The target was the bacterial TfoX C-terminal domain-containing protein.

Target sequence: METVVGNKKQEIKISELGGIANKMFPGVDLKFFKGAFRLGIRSVLNRSGMKDWGEVAAQPAEIRRKFFHSALEASVPHLHKIGLTEDEAEKLISVLKIRNEKYLKQ

Starting binder sequence: DEEEEEEELKELFGSKEMVKVFRNFMREMARILKKALKILRTEDEEGAEEKLDKLFDEFIDAVDKFLKELYKVLKNQ

In silico complex, binder last:
């Protein structure tokens, strides 16, 4: 996996990702992750003007998928509340962007 | 605290039935996150990448199921 830190190209090793994952997943109550995702879900409603996710559910399947990924992307800034360092959060955002872009191209 | 969370979820999703679909999805997400951690801690770099790609496919399937179930609840209204 490849990322850029500052003005220097640097590959992220699996062991570095493991350290970040340990802070997020096993040391993080699912409640905190659910909280961040709820904020992302609300952010999408606020930006779209939709009342609730029932209105999102009424959209065509392709559009529902795009709304979900927007909610996931909007959740990322709230992950700082689970104790990540700035460097860890930056690496996580980079990984999520790469994976999300791959999904949206399909 | 639990009552306040339930009220917020009902606001976001529009009904108890929609909230139930969301809670089922979050349970599935917890399972997937635990698998991701296991892969990151036990695999070399090449093996981890391959398994994470497959796990991302499971994640996408879970998302598609979640969105379908939301639509089903809407249709049953």
């Amino acid at each position: 996996m490849e990322t850029v830190v500052g003005n220097k190209k640097q590959e992220i090793k699996i062991s570095e990702l493991g350290g970040i994952a340990n802070k997020m997943f096993p040391g993080v109550d699912l409640k905190f992750f659910k909280g961040a995702f709820r904020l992302g879900i609300r952010s999408v409603l606020n930006r779209s003007g939709m009342k609730d996710w029932g209105e999102v559910a009424a959209q065509p399947a392709e559009i529902r998928r795009k709304f979900f990924h927007s909610a996931l992307e909007a959740s990322v800034p709230h992950l700082h509340k689970i104790g990540l360092t700035e460097d860890e959060a930056e690496k996580l955002i980079s990984v999520l962007k790469i994976r999300n872009e791959k999904y949206l191209k399909q | 605290d639990e009552e306040e969370e339930e009220e917020e979820l009902k606001e976001l999703f529009g009904s108890k039935e929609m909230v139930k679909v969301f809670r089922n999805f979050m349970r599935e997400m917890a399972r997937i996150l635990k698998k991701a951690l296991k892969i990151l801690r036990t695999e070399d770099e090449e093996g981890a990448e391959e398994k994470l790609d497959k796990l991302f496919d499971e994640f996408i399937d879970a998302v598609d199921k979640f969105l379908k179930e939301l639509y089903k609840v809407l249709k049953n209204q």

All structures and binding effects described here were computed predictions, not measurements.

Trial 1 changed the binder from M to G at position 29, D to E at position 57 and L to F at position 67. The variant was superior by the score and became the template, the design on which further substitutions were made. In the binder's third helix, L67 had rested against target R64, R65 and F68. The phenylalanine gave up R65 but added W53, V56 and A57, suggesting that a broad ring suited this largely nonpolar patch. Neither of the other positions made a lasting contact, but the binder shifted, and no single substitution could take the credit.

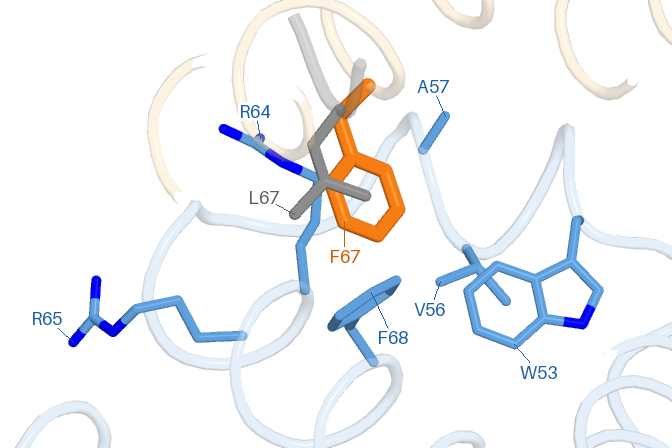
L to F at position 67, with the old side chain gray, the new one orange and target W53, V56, A57, R64, R65 and F68 blue. Throughout, dashed lines are the polar contacts of just the one model drawn; the discussion ignores those that don't recur across predictions.

Trial 2 combined E to D at position 5, L to K at position 40, R to F at position 41 and F to A at position 56. By the score it was far inferior, and it could not be placed reliably on the target. In the template, binder E5 had paired with target K34, L40 had covered target I14, L17 and G18, R41 had hydrogen-bonded to target N22, and F56 had leaned on target R99. Disturbing any of these could have contributed.

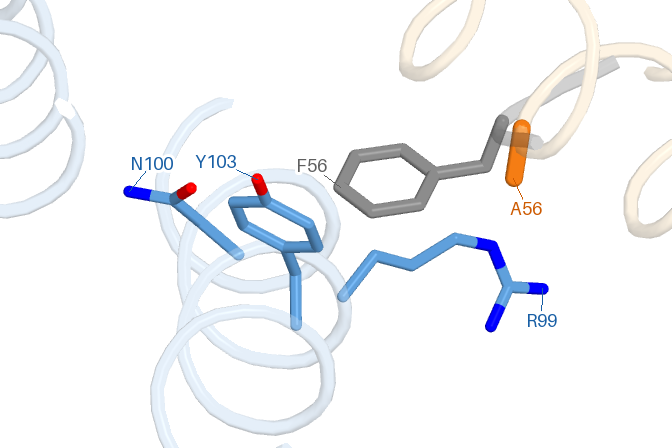
F to A at position 56, overlaid on the template's pose near target R99, N100 and Y103.

In trial 3, R to D at position 23, F to S at position 56 and L to I at position 70 gave a design far inferior by the score. Its binding mode was uncertain. An acid at 23 might have eased repulsion from target K34, but any benefit was apparently outweighed by removing the ring beside target R99 or reshaping the leucine against target A57.

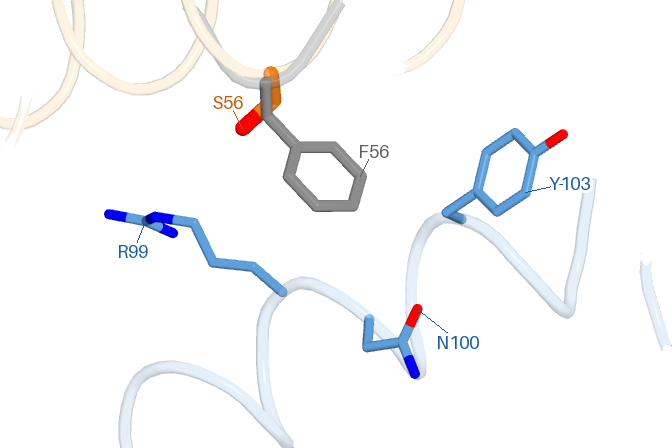
F to S at position 56, overlaid on the template's pose beside target R99, N100 and Y103.

Trial 4 introduced M to N at position 26, L to A at position 33 and R to K at position 41. The result was far inferior by the score, with no dependable model of the complex. From the second helix, binder M26 had lain across target L30, F33 and K34, while binder L33 also met target F33. Polar or shorter replacements probably covered this hydrophobic surface poorly, and lysine may not have preserved the hydrogen bond to target N22.

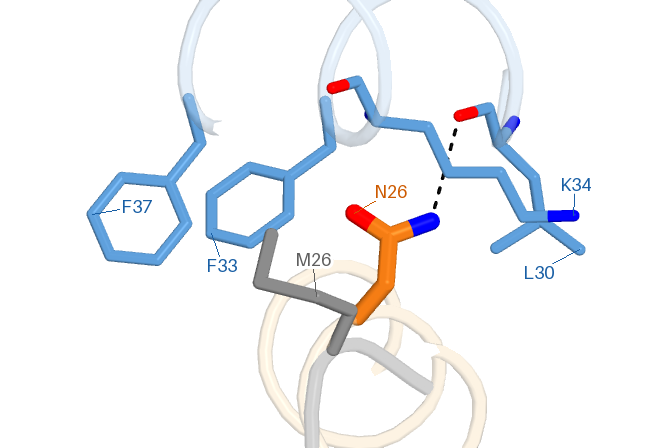
M to N at position 26, with target L30, F33, K34 and F37.

Trial 5 made four substitutions: F to L at position 13, F to W at position 22, A to M at position 30 and F to E at position 56. It proved far inferior by the score and lacked a trustworthy placement. Binder F13 and F22 had shared target I41, with the former also reaching W53 and the latter K34 and F37. Resizing them may have spoiled that fit, although added bulk near target L30 or the loss of binder F56 could also have been responsible.

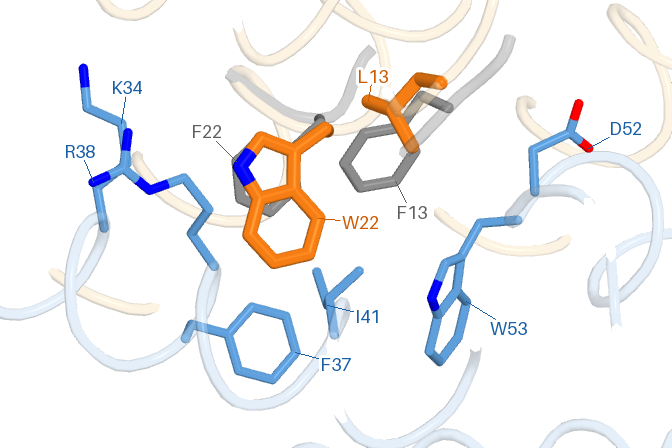
F to W at position 22 and F to L at position 13, overlaid on the template's pose near target K34, F37, I41 and W53.

Trial 6, with F to S at position 13, L to K at position 33 and R to H at position 41, was far inferior by the score. No reliable arrangement emerged. Serine and lysine presumably made poor partners for the rings of target W53 and F33, and histidine may have been too short to reach target N22.

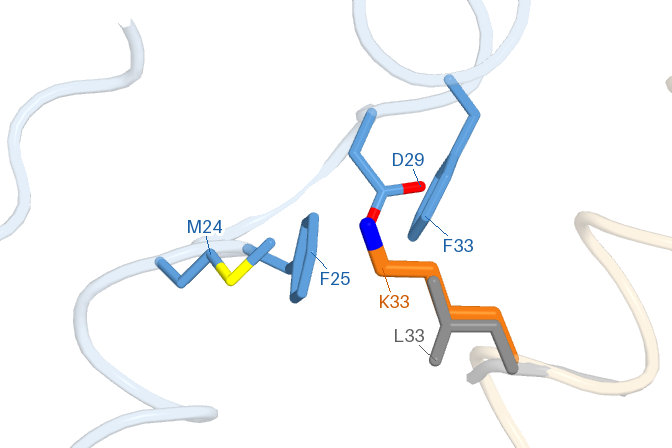
L to K at position 33, overlaid on the template's pose among target M24, F25, D29 and F33.

Trial 7 brought A to H at position 30, K to M at position 34, K to A at position 38 and I to F at position 60. Far superior by the score, it became the template. Where alanine had touched only target L30, binder H30 hydrogen-bonded to that residue's backbone and also met D29 and F33. Neither lysine had held a contact, whereas both replacements reached target A21, and the methionine also reached V28. Binder F60 extended the isoleucine's contact with target Y103 to F68, R99 and N100. The binder moved, and wider nonpolar coverage plausibly explained the combined gain.

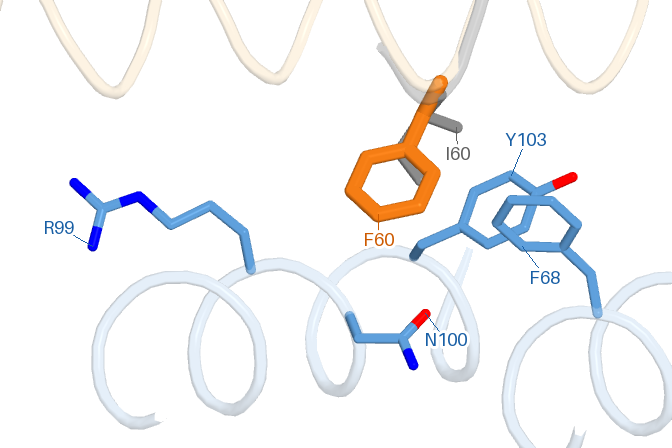
I to F at position 60, with the earlier binder overlaid on the new pose beside target F68, R99, N100 and Y103.

Trial 8 tested H to Y at position 30, A to V at position 38, F to T at position 56 and F to V at position 60. This set was inferior by the score. Tyrosine still bonded to the target backbone, now at V28, and binder V38 added target L17 and I20. However, position 56 lost target V95 and L96, and position 60 lost target F68 and N100. Removing both rings probably cost more than the other changes supplied.

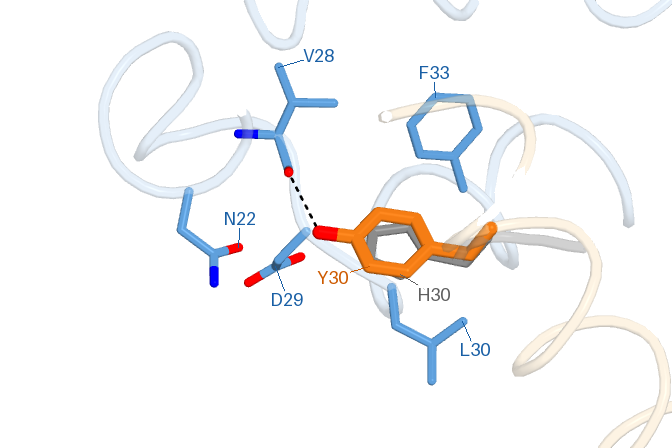
H to Y at position 30, with target V28, D29, L30 and F33.

Trial 9 comprised F to N at position 13, L to F at position 33, E to R at position 43 and L to A at position 74. By the score, the variant was inferior. The new ring at 33 added target M24 and V28, and the loop arginine reached target S15 and G18. Asparagine, though, only grazed target W53 and left I41, while binder E8 lost its salt bridge to target R42. A loosened first helix was a likelier cause than the loss of binder L74's marginal contacts.

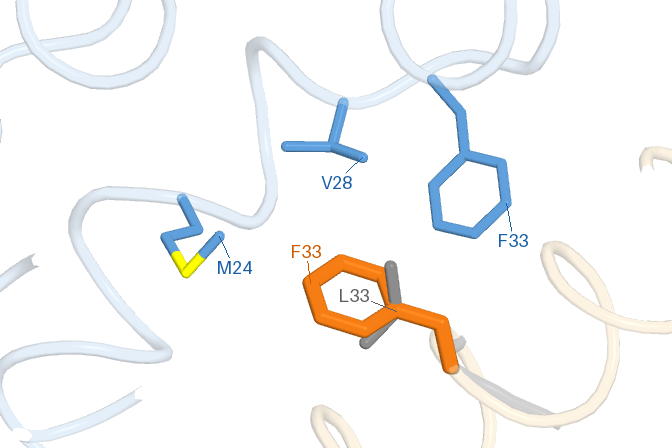
L to F at position 33, with the earlier binder overlaid on the new pose near target M24, V28 and F33.

In trial 10, M to F at position 34, K to Q at position 35 and L to F at position 70 left the design far inferior by the score. Position 34 traded target A21 for F25, position 35 let go of target L17, and position 70 added target W53. The binder shifted, and its E8 lost packing against target R38 and R42, along with the R42 salt bridge. The larger rings may have found local contacts at the expense of the overall fit.

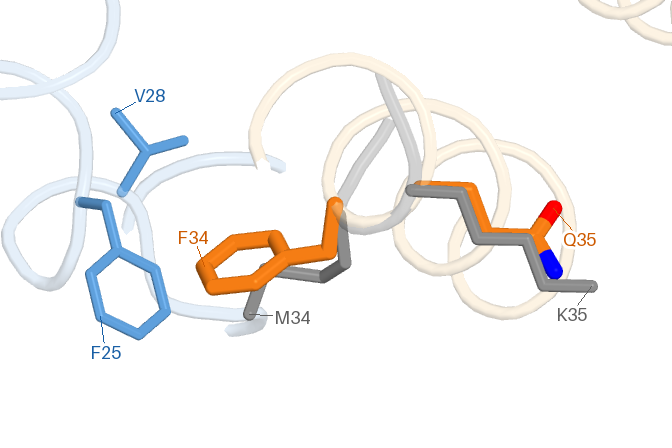
M to F at position 34 and K to Q at position 35, with the earlier binder overlaid on the new pose near target F25 and V28.

Trial 11 applied M to K at position 34, R to K at position 41 and F to I at position 60, and was inferior by the score. In an altered pose, the lysine at 34 held no contact, and the one at 41 lacked arginine's bonds to target E88 and the M24 backbone. Isoleucine merely brushed target H69. Two of these substitutions reversed parts of trial 7, supporting methionine at 34 and phenylalanine at 60 without isolating either.

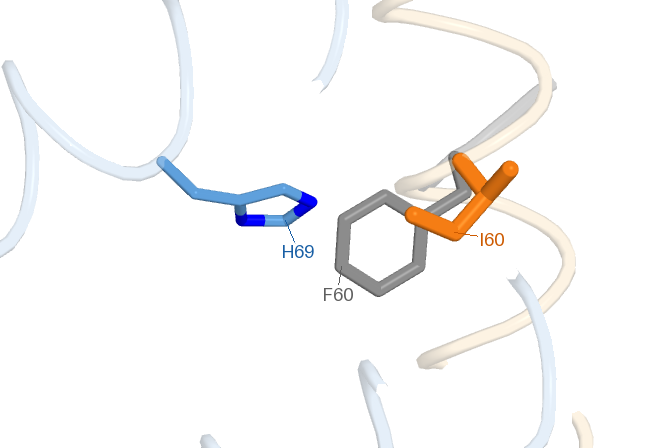
F to I at position 60, with the earlier binder overlaid on the new pose beside target H69.

Trial 12 joined K to E at position 35, D to G at position 53 and F to I at position 67. The outcome was far inferior by the score. Position 35 still touched target L17, but glycine forfeited salt bridges to target R99 and K102, making only a backbone hydrogen bond to R99. Isoleucine retained target R64 alone, leaving W53, V56, A57 and F68. This agreed with a preference for a ring at 67, though glycine could also have weakened the helix.

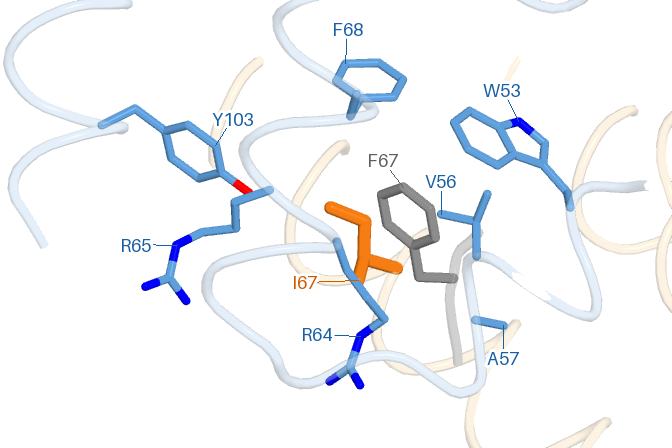
F to I at position 67, with target W53, V56, A57, R64 and F68.

Trial 13 made a single substitution, D to N at position 64. It was superior by the score and was carried forward as the template. The aspartate, in the third helix, had formed a salt bridge with target R65 and a hydrogen bond with Y103, whereas asparagine only skimmed R65. These local losses did not explain the gain. The binder's repositioning may have mattered, since it brought L33 and L37 onto target M24, although other contacts lapsed.

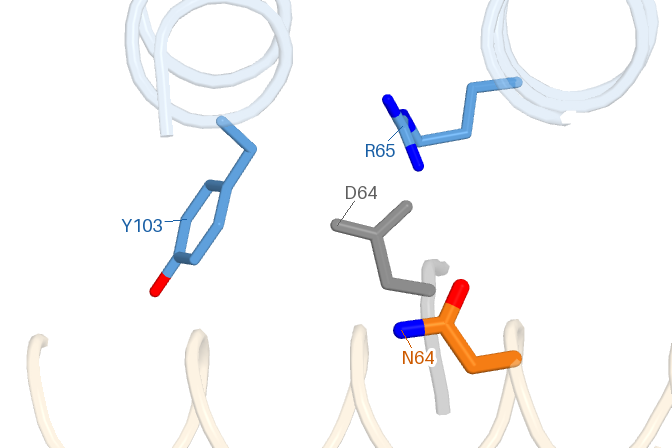
D to N at position 64, with target R65 and Y103.

Trial 14 changed only F to T at position 56, and the design was far inferior by the score. Phenylalanine had lain against target R99 and Y103. Threonine hydrogen-bonded to R99 and touched V95 but lost Y103, and the binder shifted, drawing its L33 and L37 off target M24. This isolated the value of F56 and suggested that a small polar group could not replace its broad face, consistent with every earlier substitution there.

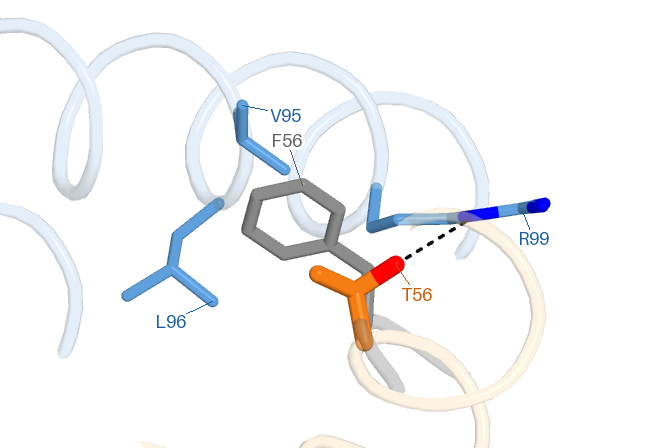
F to T at position 56, with the earlier binder overlaid on the new pose near target V95, L96 and R99.

Trial 15 carried E to S at position 5, F to L at position 22, M to W at position 26 and M to L at position 34. It came out far inferior by the score. Serine lost the salt bridge to target K34, and binder L22 no longer held target K34, F37 or I41. Tryptophan kept methionine's partners, while binder L34 added target A21 and V28 in a shifted pose. The losses at 5 and 22 offered the simplest explanation.

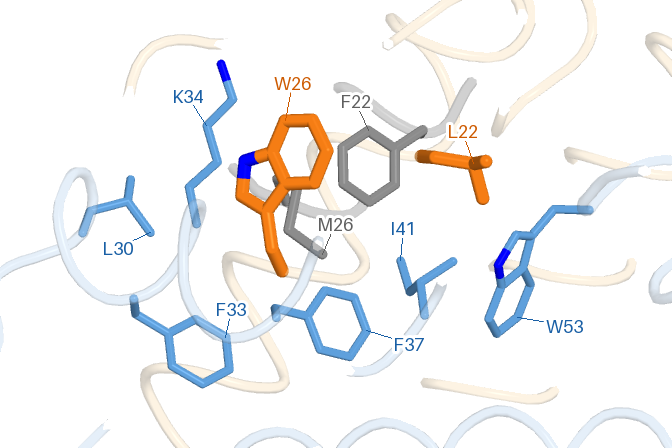
M to W at position 26 and F to L at position 22, with target F33, K34, F37 and I41.

Trial 16 used E to D at position 8, F to T at position 56 and L to V at position 70. Far inferior by the score, it yielded no credible placement. The shorter side chains may have strained binder E8's salt bridges to target R38 and R42 and position 70's contact with target A57. However, threonine at 56 had already been costly alone, so their effects remained unknown.

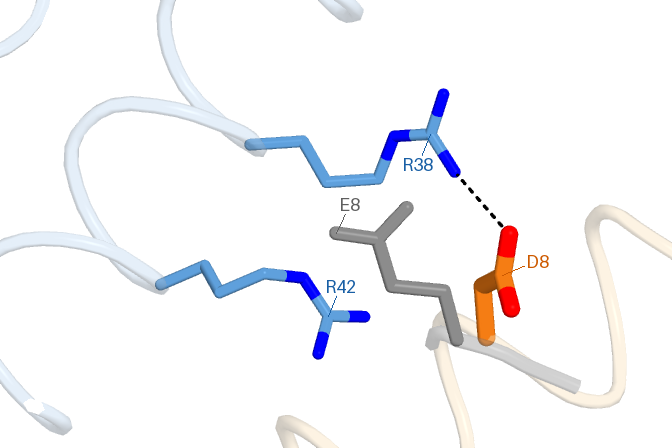
E to D at position 8, with target R38 and R42.

The best design was that of trial 13, which also retained all substitutions from trials 1 and 7. It was far superior to the start by the score, and its interface was predicted with confidence.

Final binder sequence: DEEEEEEELKELFGSKEMVKVFRNFMREGHRILMKALAILRTEDEEGAEEKLDKLFEEFFDAVNKFFKELYKVLKNQ

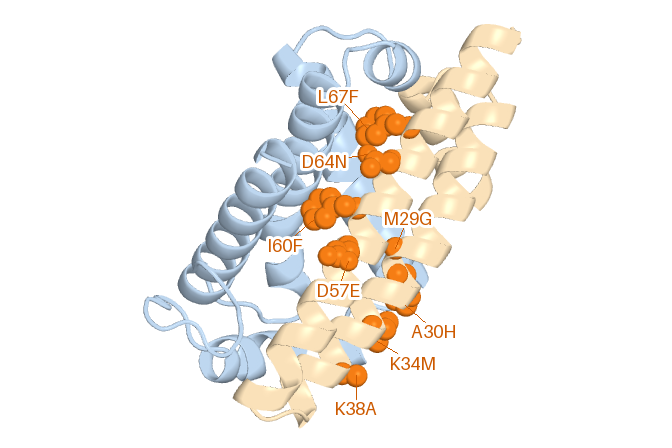
The final complex, with the target pale blue, the binder pale orange and side chains that differ from the start as orange spheres.

Overall, the predictions favored phenylalanines along the binder's third helix: F56 against target R99 and Y103, F60 against Y103, and F67 among W53, A57, R64 and F68. They also favored binder F13 and F22 around target I41, nonpolar M26, L33, M34 and L37 over the surface spanning target A21 to F37, and H30 bonded to the target backbone. Binder acids at 5, 8, 11 and 53 paired with target K34, R38, R42 and R99, and binder R41 bonded to target N22, while neutral asparagine was preferred to aspartate at 64. Only the preferences at 56 and 64 were tested alone. The predictions disfavored designs that shrank the interface phenylalanines or put polar groups on the hydrophobic patches, and bulkier residues elsewhere did not make up for those losses.